Designing a minibinder against ribonuclease VapC

The target is ribonuclease VapC from a Gemmatimonadota bacterium, possibly one domain of the full protein.

Target sequence: MTMVDEILFADTNVFLAATDRSRKHHAEARELLQAAGGGKAVLAVSGQIIREYLVVATRPVEVNGLGLAVEDALKNIDVFTRPPFLFCEESERVSRRLRDLVQTHRLTGKRVHDGNIVATMLAEGIDRLITENAGDFASFKEIEAIGLAFMRL

The site is a stretch of helices and loops that mixes hydrophobic side chains with charged ones and exposed backbone. An 88-residue minibinder meets it mainly through its first and third helices and a C-terminal loop, or tail.

Starting design: MSRERALKILRQFELYVRPFFKFFPGSEDLRDVREEARRLLEEARRAFERGEFDEELAEKIRRLFREIQEIGVKANRRRFGPDWELNR

Structure prediction before any mutation:
């Protein structure tokens, strides 16, 4: 019953926080990923999340990346792109929803990337987002953004 | 049930079964579950188009969600172990 209503789309920073022990919410992110792997939570991701993760994970530490070797970053992605994690498609339907969100919310610049997360969620019938920074999504009334510090499992 | 809620359940069902068919398409151990998922998805799509999507169908879908998720959890544990962490 609760699983259909409990799908959480995971923002990129959740996986970065789970990777980097120095992150403020590392423990919460790690716990969430373990819960997802064990079936106590249901997490969804998309190709956007994968790309954003790879960019930051392999970027040198000197420029605010995690400095991972490519092999290690790819091994990490292997964990959260396989069952029981869910994968949302990057479809034409997502693109059309994004255009509507850009118009409705007057999205510009890098904010379009946040809009694409919301468009992806809506295309798959997902209403809830888990992220380090729920405030970044506060204007998107179509979804509920939940901060890692406030999640309940 | 409202058409909006029925559509949400149908889209989530499609989302749930997608990785199951992608990662387990030829497993003989899972053939019965895979065939059940395919049949139920076809039933759900037809019911939605005909305005016949009801709570009994939704409950069948929820039970299958749990079964599919349990298969995925076992696969995760087998592949990564019980206490995996991401590489640093």
């Amino acid at each position: 019953m609760t699983m259909v209503d409990e799908i959480l789309f995971a923002d990129t920073n959740v996986f970065l926080a789970a990777t980097d022990r120095s992150r403020k919410h590392h423990a919460e992110a790690r716990e969430l990923l373990q819960a997802a792997g064990g079936g106590k939570a249901v997490l969804a991701v998309s190709g956007q999340i994968i790309r954003e993760y790879l960019v930051v994970a392999t970027r040198p530490v000197e420029v605010n990346g995690l400095g991972l070797a490519v092999e290690d970053a790819l091994k990490n992605i292997d964990v959260f792109t396989r069952p029981p994690f869910l994968f949302c498609e990057e479809s034409e339907r997502v693109s059309r929803r994004l255009r509507d969100l850009v118009q409705t919310h007057r999205l510009t610049g890098k904010r379009v990337h946040d809009g694409n997360i919301v468009a992806t969620m809506l295309a798959e019938g997902i209403d809830r987002l888990i992220t380090e920074n729920a405030g970044d999504f506060a204007s998107f009334k179509e979804i509920e953004a939940i901060g890692l510090a406030f999640m309940r499992l | 049930m409202s058409r909006e809620r029925a559509l949400k359940i149908l889209r989530q069902f499609e989302l749930y079964v997608r990785p199951f068919f992608k990662f387990f398409p030829g497993s003989e151990d899972l053939r019965d579950v895979r065939e059940e998922a395919r049949r139920l998805l076809e039933e759900a799509r037809r019911a939605f188009e005909r305005g016949e999507f009801d709570e009994e169908l939704a409950e069948k879908i929820r039970r299958l969600f749990r079964e599919i998720q349990e298969i995925g959890v076992k696969a995760n544990r087998r592949r990564f172990g019980p206490d995996w962490e991401l590489n640093r």

All structures and outcomes here are computed, and none is measured. Each step makes one replacement in the best design so far and is compared with that design.

Q: Would you expect N76V, in the binder's third helix, to destabilise the complex?

A: Yes, the complex is predicted to be greatly destabilised. Asparagine lies against target P84, and so does valine, so the contacts do not explain the loss. Valine branches close to the backbone and may fit this part of the helix poorly, but that is conjecture. The asparagine stays.

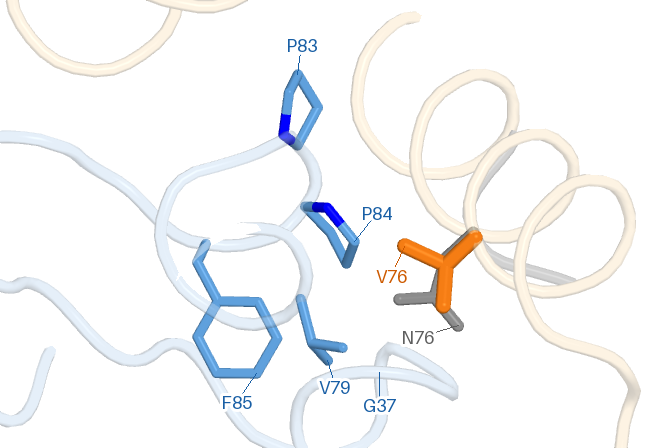
N76V near target P83 and P84, with the old side chain in gray, the new one in orange and target residues in blue. In every panel, a dashed line is a polar contact in that particular model; the text counts only contacts that most of the models share.

Q: Does N87Q, in the tail, make this a weaker binder?

A: Not weaker, just about equivalent in the prediction. Glutamine keeps the contact with target D72 and the backbone hydrogen bond to target N76. It loses asparagine's side-chain bond to that residue but reaches target K75, while binder E85 stops nestling against target R30. The trade appears even, and it is not adopted.

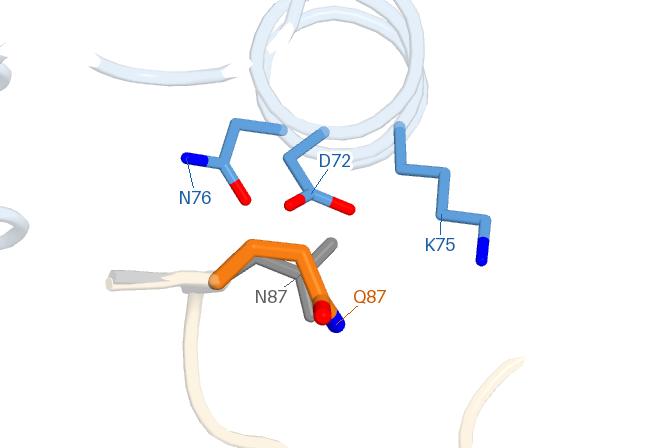
N87Q with target D72, K75 and N76.

Q: Is the effect of W84V, also in the tail, enhancing, neutral or detrimental to affinity?

A: Neutral, as modelled. Tryptophan covers target L33 and V79. Valine gives up V79 but touches L33 and Q34, and the backbone hydrogen bond to Q34 survives. Binder E85 again eases away from target R30. A smaller hydrophobic group seems sufficient, though with no gain the tryptophan remains.

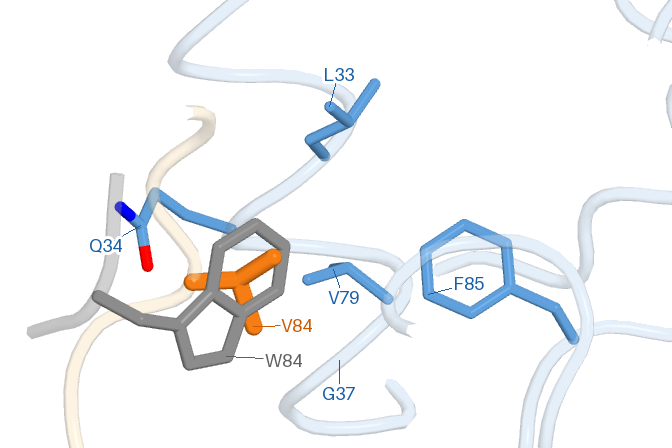
W84V with target L33, Q34 and V79.

Q: Would you class F80Y, in the third helix, as affinity-enhancing, affinity-reducing or neutral?

A: Predicted neutral. Phenylalanine rests on target D78 and V79, whereas tyrosine holds only V79, and binder R79 loses its salt bridge to target D78. The added hydroxyl finds no hydrogen-bond partner on the target. Perhaps the ring against V79 is what counts, and phenylalanine is retained.

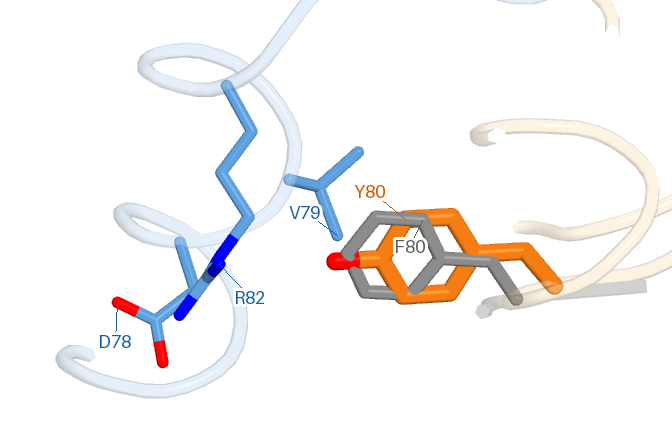
F80Y with target D78, V79 and R82.

Q: How should R88Q, at the binder's last residue, rank against the best design so far?

A: About level in predicted binding. Arginine hydrogen-bonds to the backbone of target T19 but sits near the like charge of target R21. Glutamine removes that repulsion and bonds to R21, at the price of the T19 bond. These effects plausibly cancel, and the design is unchanged.

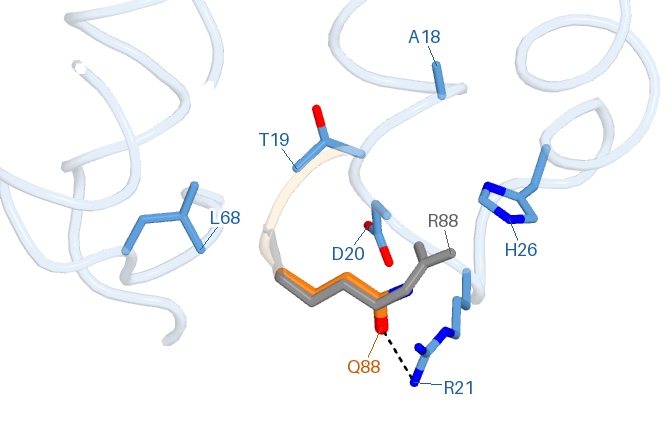
R88Q with target T19 and R21.

Q: Is F65M, in the third helix, a poorer binder than the best design so far?

A: No, it is predicted to be a better one. Phenylalanine only grazes target M3, while methionine settles against target V4. A flexible hydrophobic chain may follow the target's N-terminal segment more easily than a rigid ring can. F65M is carried forward.

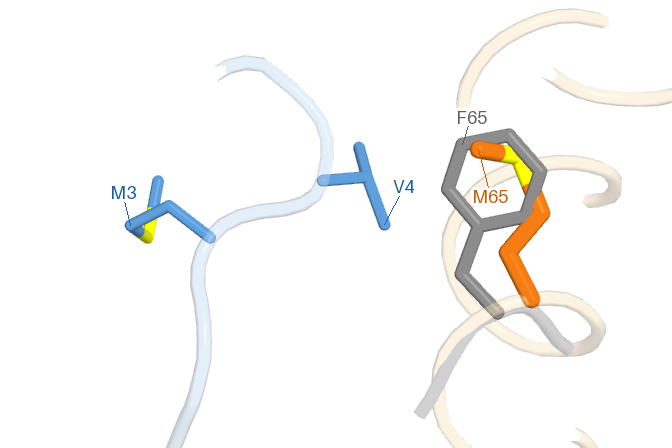
F65M with target M3 and V4.

Q: Would you expect N87A, back in the tail, to destabilise the complex?

A: No, predicted stability stays about the same. Alanine cannot form the side-chain hydrogen bond to target N76, yet the backbone bond and the contact with target D72 persist, and binder L86 picks up target T19. As with glutamine, the amide's bond looks dispensable. The replacement is not kept.

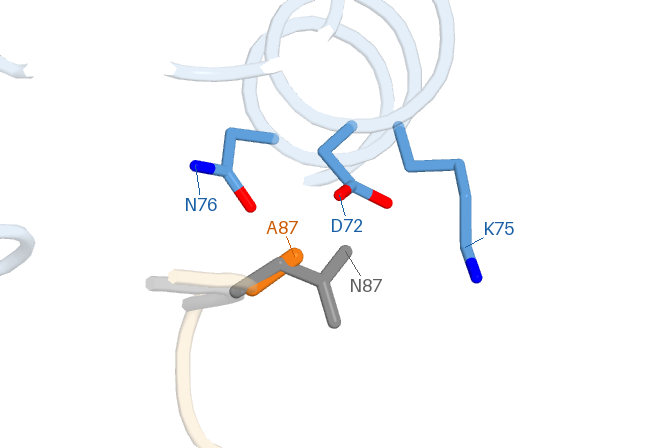
N87A with target D72, K75 and N76.

Q: Might W84G, in the same tail, make this a weaker binder?

A: Yes, weaker by prediction. Tryptophan here touches target L33, Q34 and V79, with a backbone hydrogen bond to Q34. Glycine loses the bond and hardly reaches V79. Since valine is tolerated, the position probably needs some hydrophobic bulk, and glycine may also loosen the tail. Tryptophan stays.

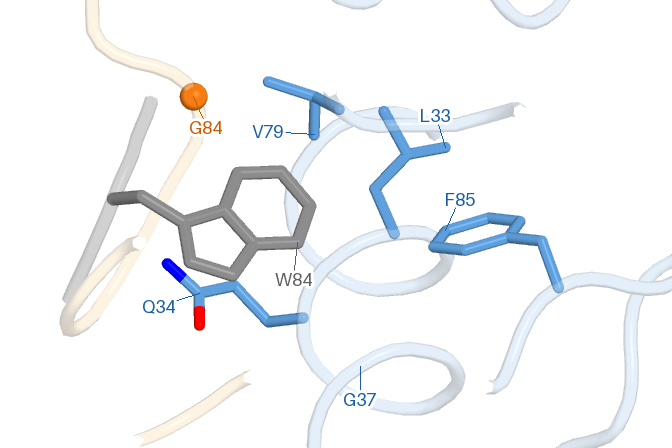
W84G with target L33, Q34 and V79.

Q: Is the effect of D83N, one residue earlier in the tail, enhancing, neutral or detrimental?

A: The computed effect on affinity is neutral. Aspartate and asparagine both merely brush target Q34. With so little contact, removing the negative charge apparently matters little, and aspartate is left in place.

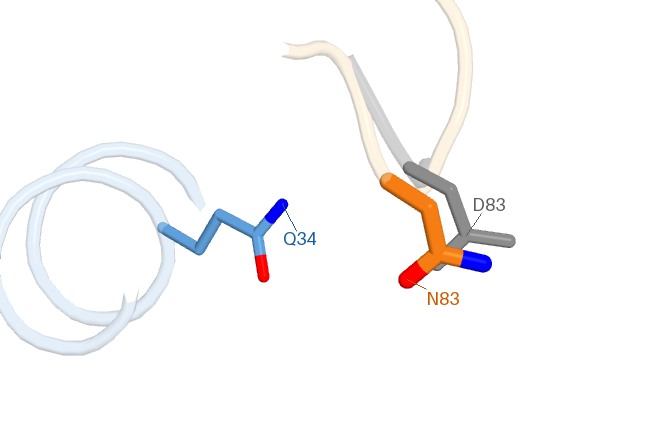
D83N with target Q34.

Q: Would you class Q12L, in the first helix, as affinity-enhancing, affinity-reducing or neutral?

A: Affinity-reducing, in the prediction. Glutamine touches target I7 and hydrogen-bonds to the backbone of target G125. Leucine touches target V4 and I7, but its side chain cannot offer a hydrogen bond. The modest extra hydrophobic contact seemingly fails to repay that loss, so glutamine is retained.

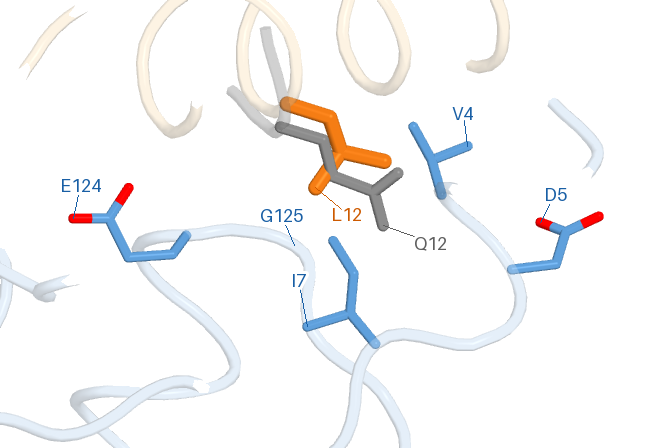
Q12L with target V4, I7 and G125.

Q: Where should P19M, further along the first helix, rank against the best design so far?

A: Above it in predicted binding. Proline touches only target P83, while methionine extends to target L86 and F87 as well. Elsewhere, binder W84 gains target F85, binder L15 loses target I126, and binder R18 loses its hydrogen bond to the backbone of target F87. Fuller coverage of this hydrophobic loop likely outweighs the losses, and removing proline may also ease the helix. P19M joins F65M.

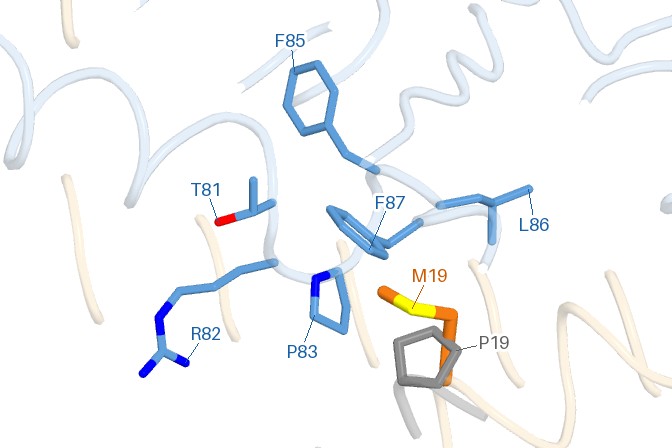
P19M with target P83, L86 and F87.

Q: Is R62K, in the third helix, a poorer binder than the best design so far?

A: No, it is modelled as equivalent. Arginine has no lasting target contact in this design. Lysine keeps the positive charge and touches target V4, while binder R18 loses its salt bridge to target E89. Any benefit may be offset, and arginine remains.

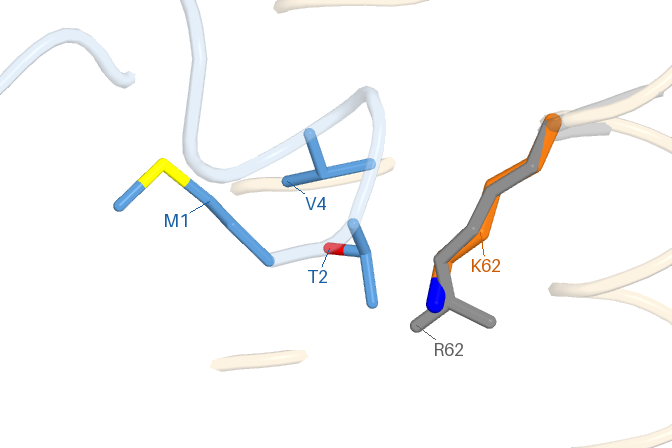
R62K with target M1, T2 and V4.

Q: Would you expect Q12F, in the first helix, to destabilise the complex?

A: No, computed stability is about unchanged. Glutamine's hydrogen bonds to the backbone of target V4 and G125 disappear, but the ring spreads over target D5, I7, G125 and I126. Binder R11 and Y16 gain hydrogen bonds to the backbone of target A123 and V4 respectively, while binder K8, L15 and W84 shed some contact. This broader rearrangement may supply the compensation that leucine lacks. Glutamine still stays.

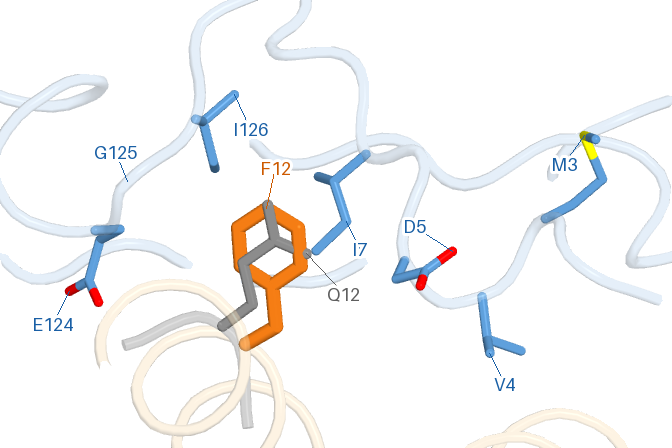
Q12F with target V4, D5, I7, G125 and I126.

Q: Does L86I, in the binder's tail, make it a weaker binder?

A: Not weaker, just comparable in the model. Leucine sits among target A18, L33, N76, V79 and F80. Isoleucine trades L33 and V79 for T19. Binder W84 also loses target L33 and F85, and binder R18 its salt bridge to target E89. The largely hydrophobic pocket seems to accept either shape, and leucine is kept.

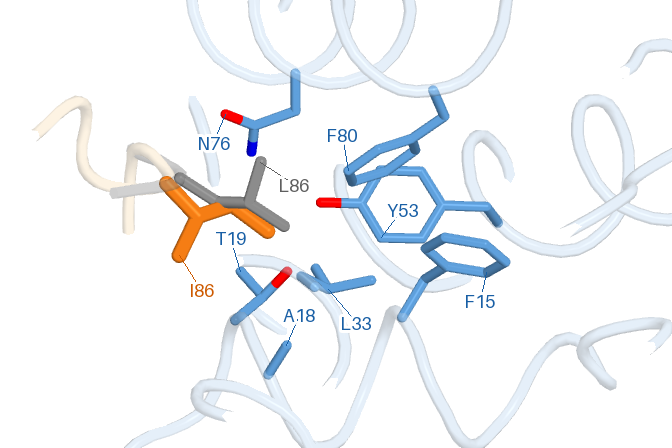
L86I with target A18, T19, L33, N76 and F80.

Q: Is the effect of N87R, at the next tail position, enhancing, neutral or detrimental?

A: Neutral for predicted affinity. Arginine forms a salt bridge with target D72 but approaches the positive target K75, and asparagine's side-chain bond to target N76 goes, as does binder W84's contact with target F85. The backbone bond to N76 survives in every variant here, which suggests that the main chain matters more than the side chain. Asparagine remains.

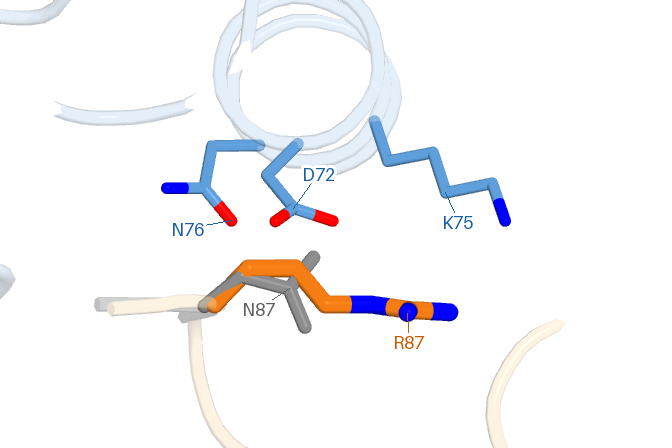
N87R with target D72, K75 and N76.

Q: Would you class Y16H, in the first helix, as affinity-enhancing, affinity-reducing or neutral?

A: Neutral, by computation. Both rings lean on target L86, although with histidine binder Q69 loses its hydrogen bond to the backbone of target G39. A smaller, more polar ring appears able to serve, but it brings no advantage and is not adopted.

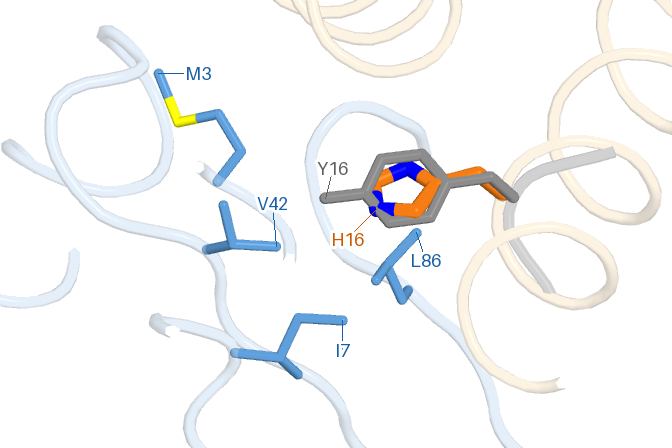
Y16H with target I7, V42 and L86.

Q: How should R5E, near the start of the first helix, rank against the best design so far?

A: Level with it in predicted binding. Reversing the charge breaks the salt bridge to target D5 and leaves glutamate without a stable partner on the target, while binder R62 picks up target T2. A bridge at the rim, probably exposed to water, may contribute little. Arginine is retained.

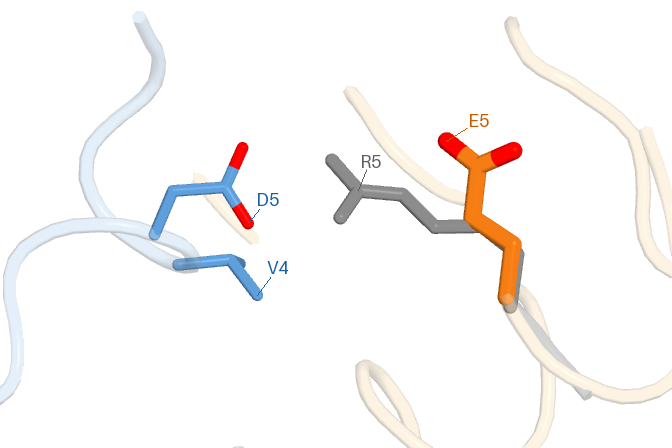
R5E with target V4 and D5.

Q: Is E85N, in the tail, a poorer binder than the best design so far?

A: No, the prediction makes it equivalent. Glutamate forms salt bridges with target R21 and R30, whereas asparagine offers a hydrogen bond to R30. Binder L86 gains target T19, and binder R88 no longer crowds the like charge of target R21. These shifts may balance the lost bridges, and glutamate stays.

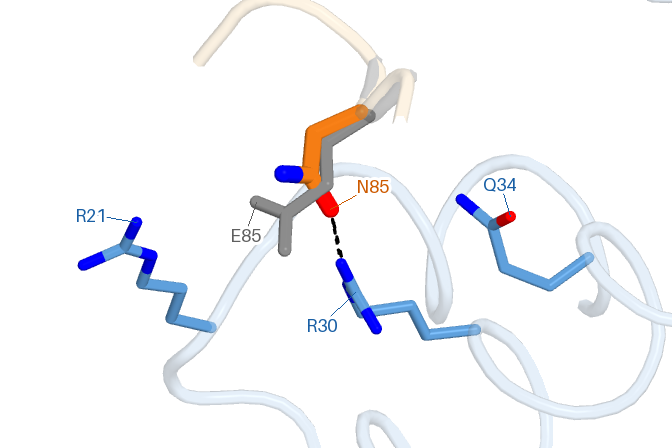
E85N with target R21 and R30.

The best design overall is P19M/F65M. It is predicted to bind far better than the starting design, with a confidently modelled interface. Each replacement earns its place in a separate step, and in the final model binder M65 lies against target M3.

Final design: MSRERALKILRQFELYVRMFFKFFPGSEDLRDVREEARRLLEEARRAFERGEFDEELAEKIRRLMREIQEIGVKANRRRFGPDWELNR

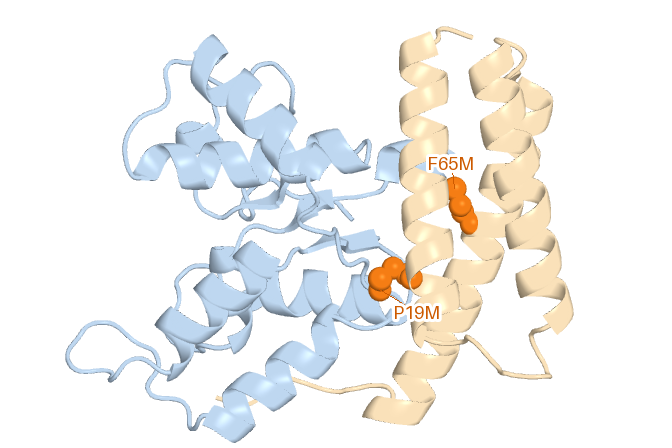
The whole final complex, with the target in pale blue, the binder in pale orange and the side chains that differ from the start as orange spheres.

For this target, the predictions favor flexible hydrophobic reach at two places: methionine at binder position 19, across target P83, L86 and F87, and methionine at 65, beside target M3 and V4. Binder L15 and F23 add contact around the first of these patches, though neither is varied. In the tail, the predictions favor hydrophobic bulk at binder position 84, either tryptophan or valine, and accept leucine or isoleucine at 86. Binder position 12 does well with glutamine bonding to the target's backbone, or equally with a broad phenylalanine ring, and binder position 76 is best left as asparagine.

Binder positions 5, 62, 83, 85, 87 and 88 tolerate the replacements tried, as do the rings at 16 and 80, and adding or removing a salt bridge brings no clear predicted gain. The binder replacements to avoid are glycine at 84, leucine at 12 and, above all, valine at 76.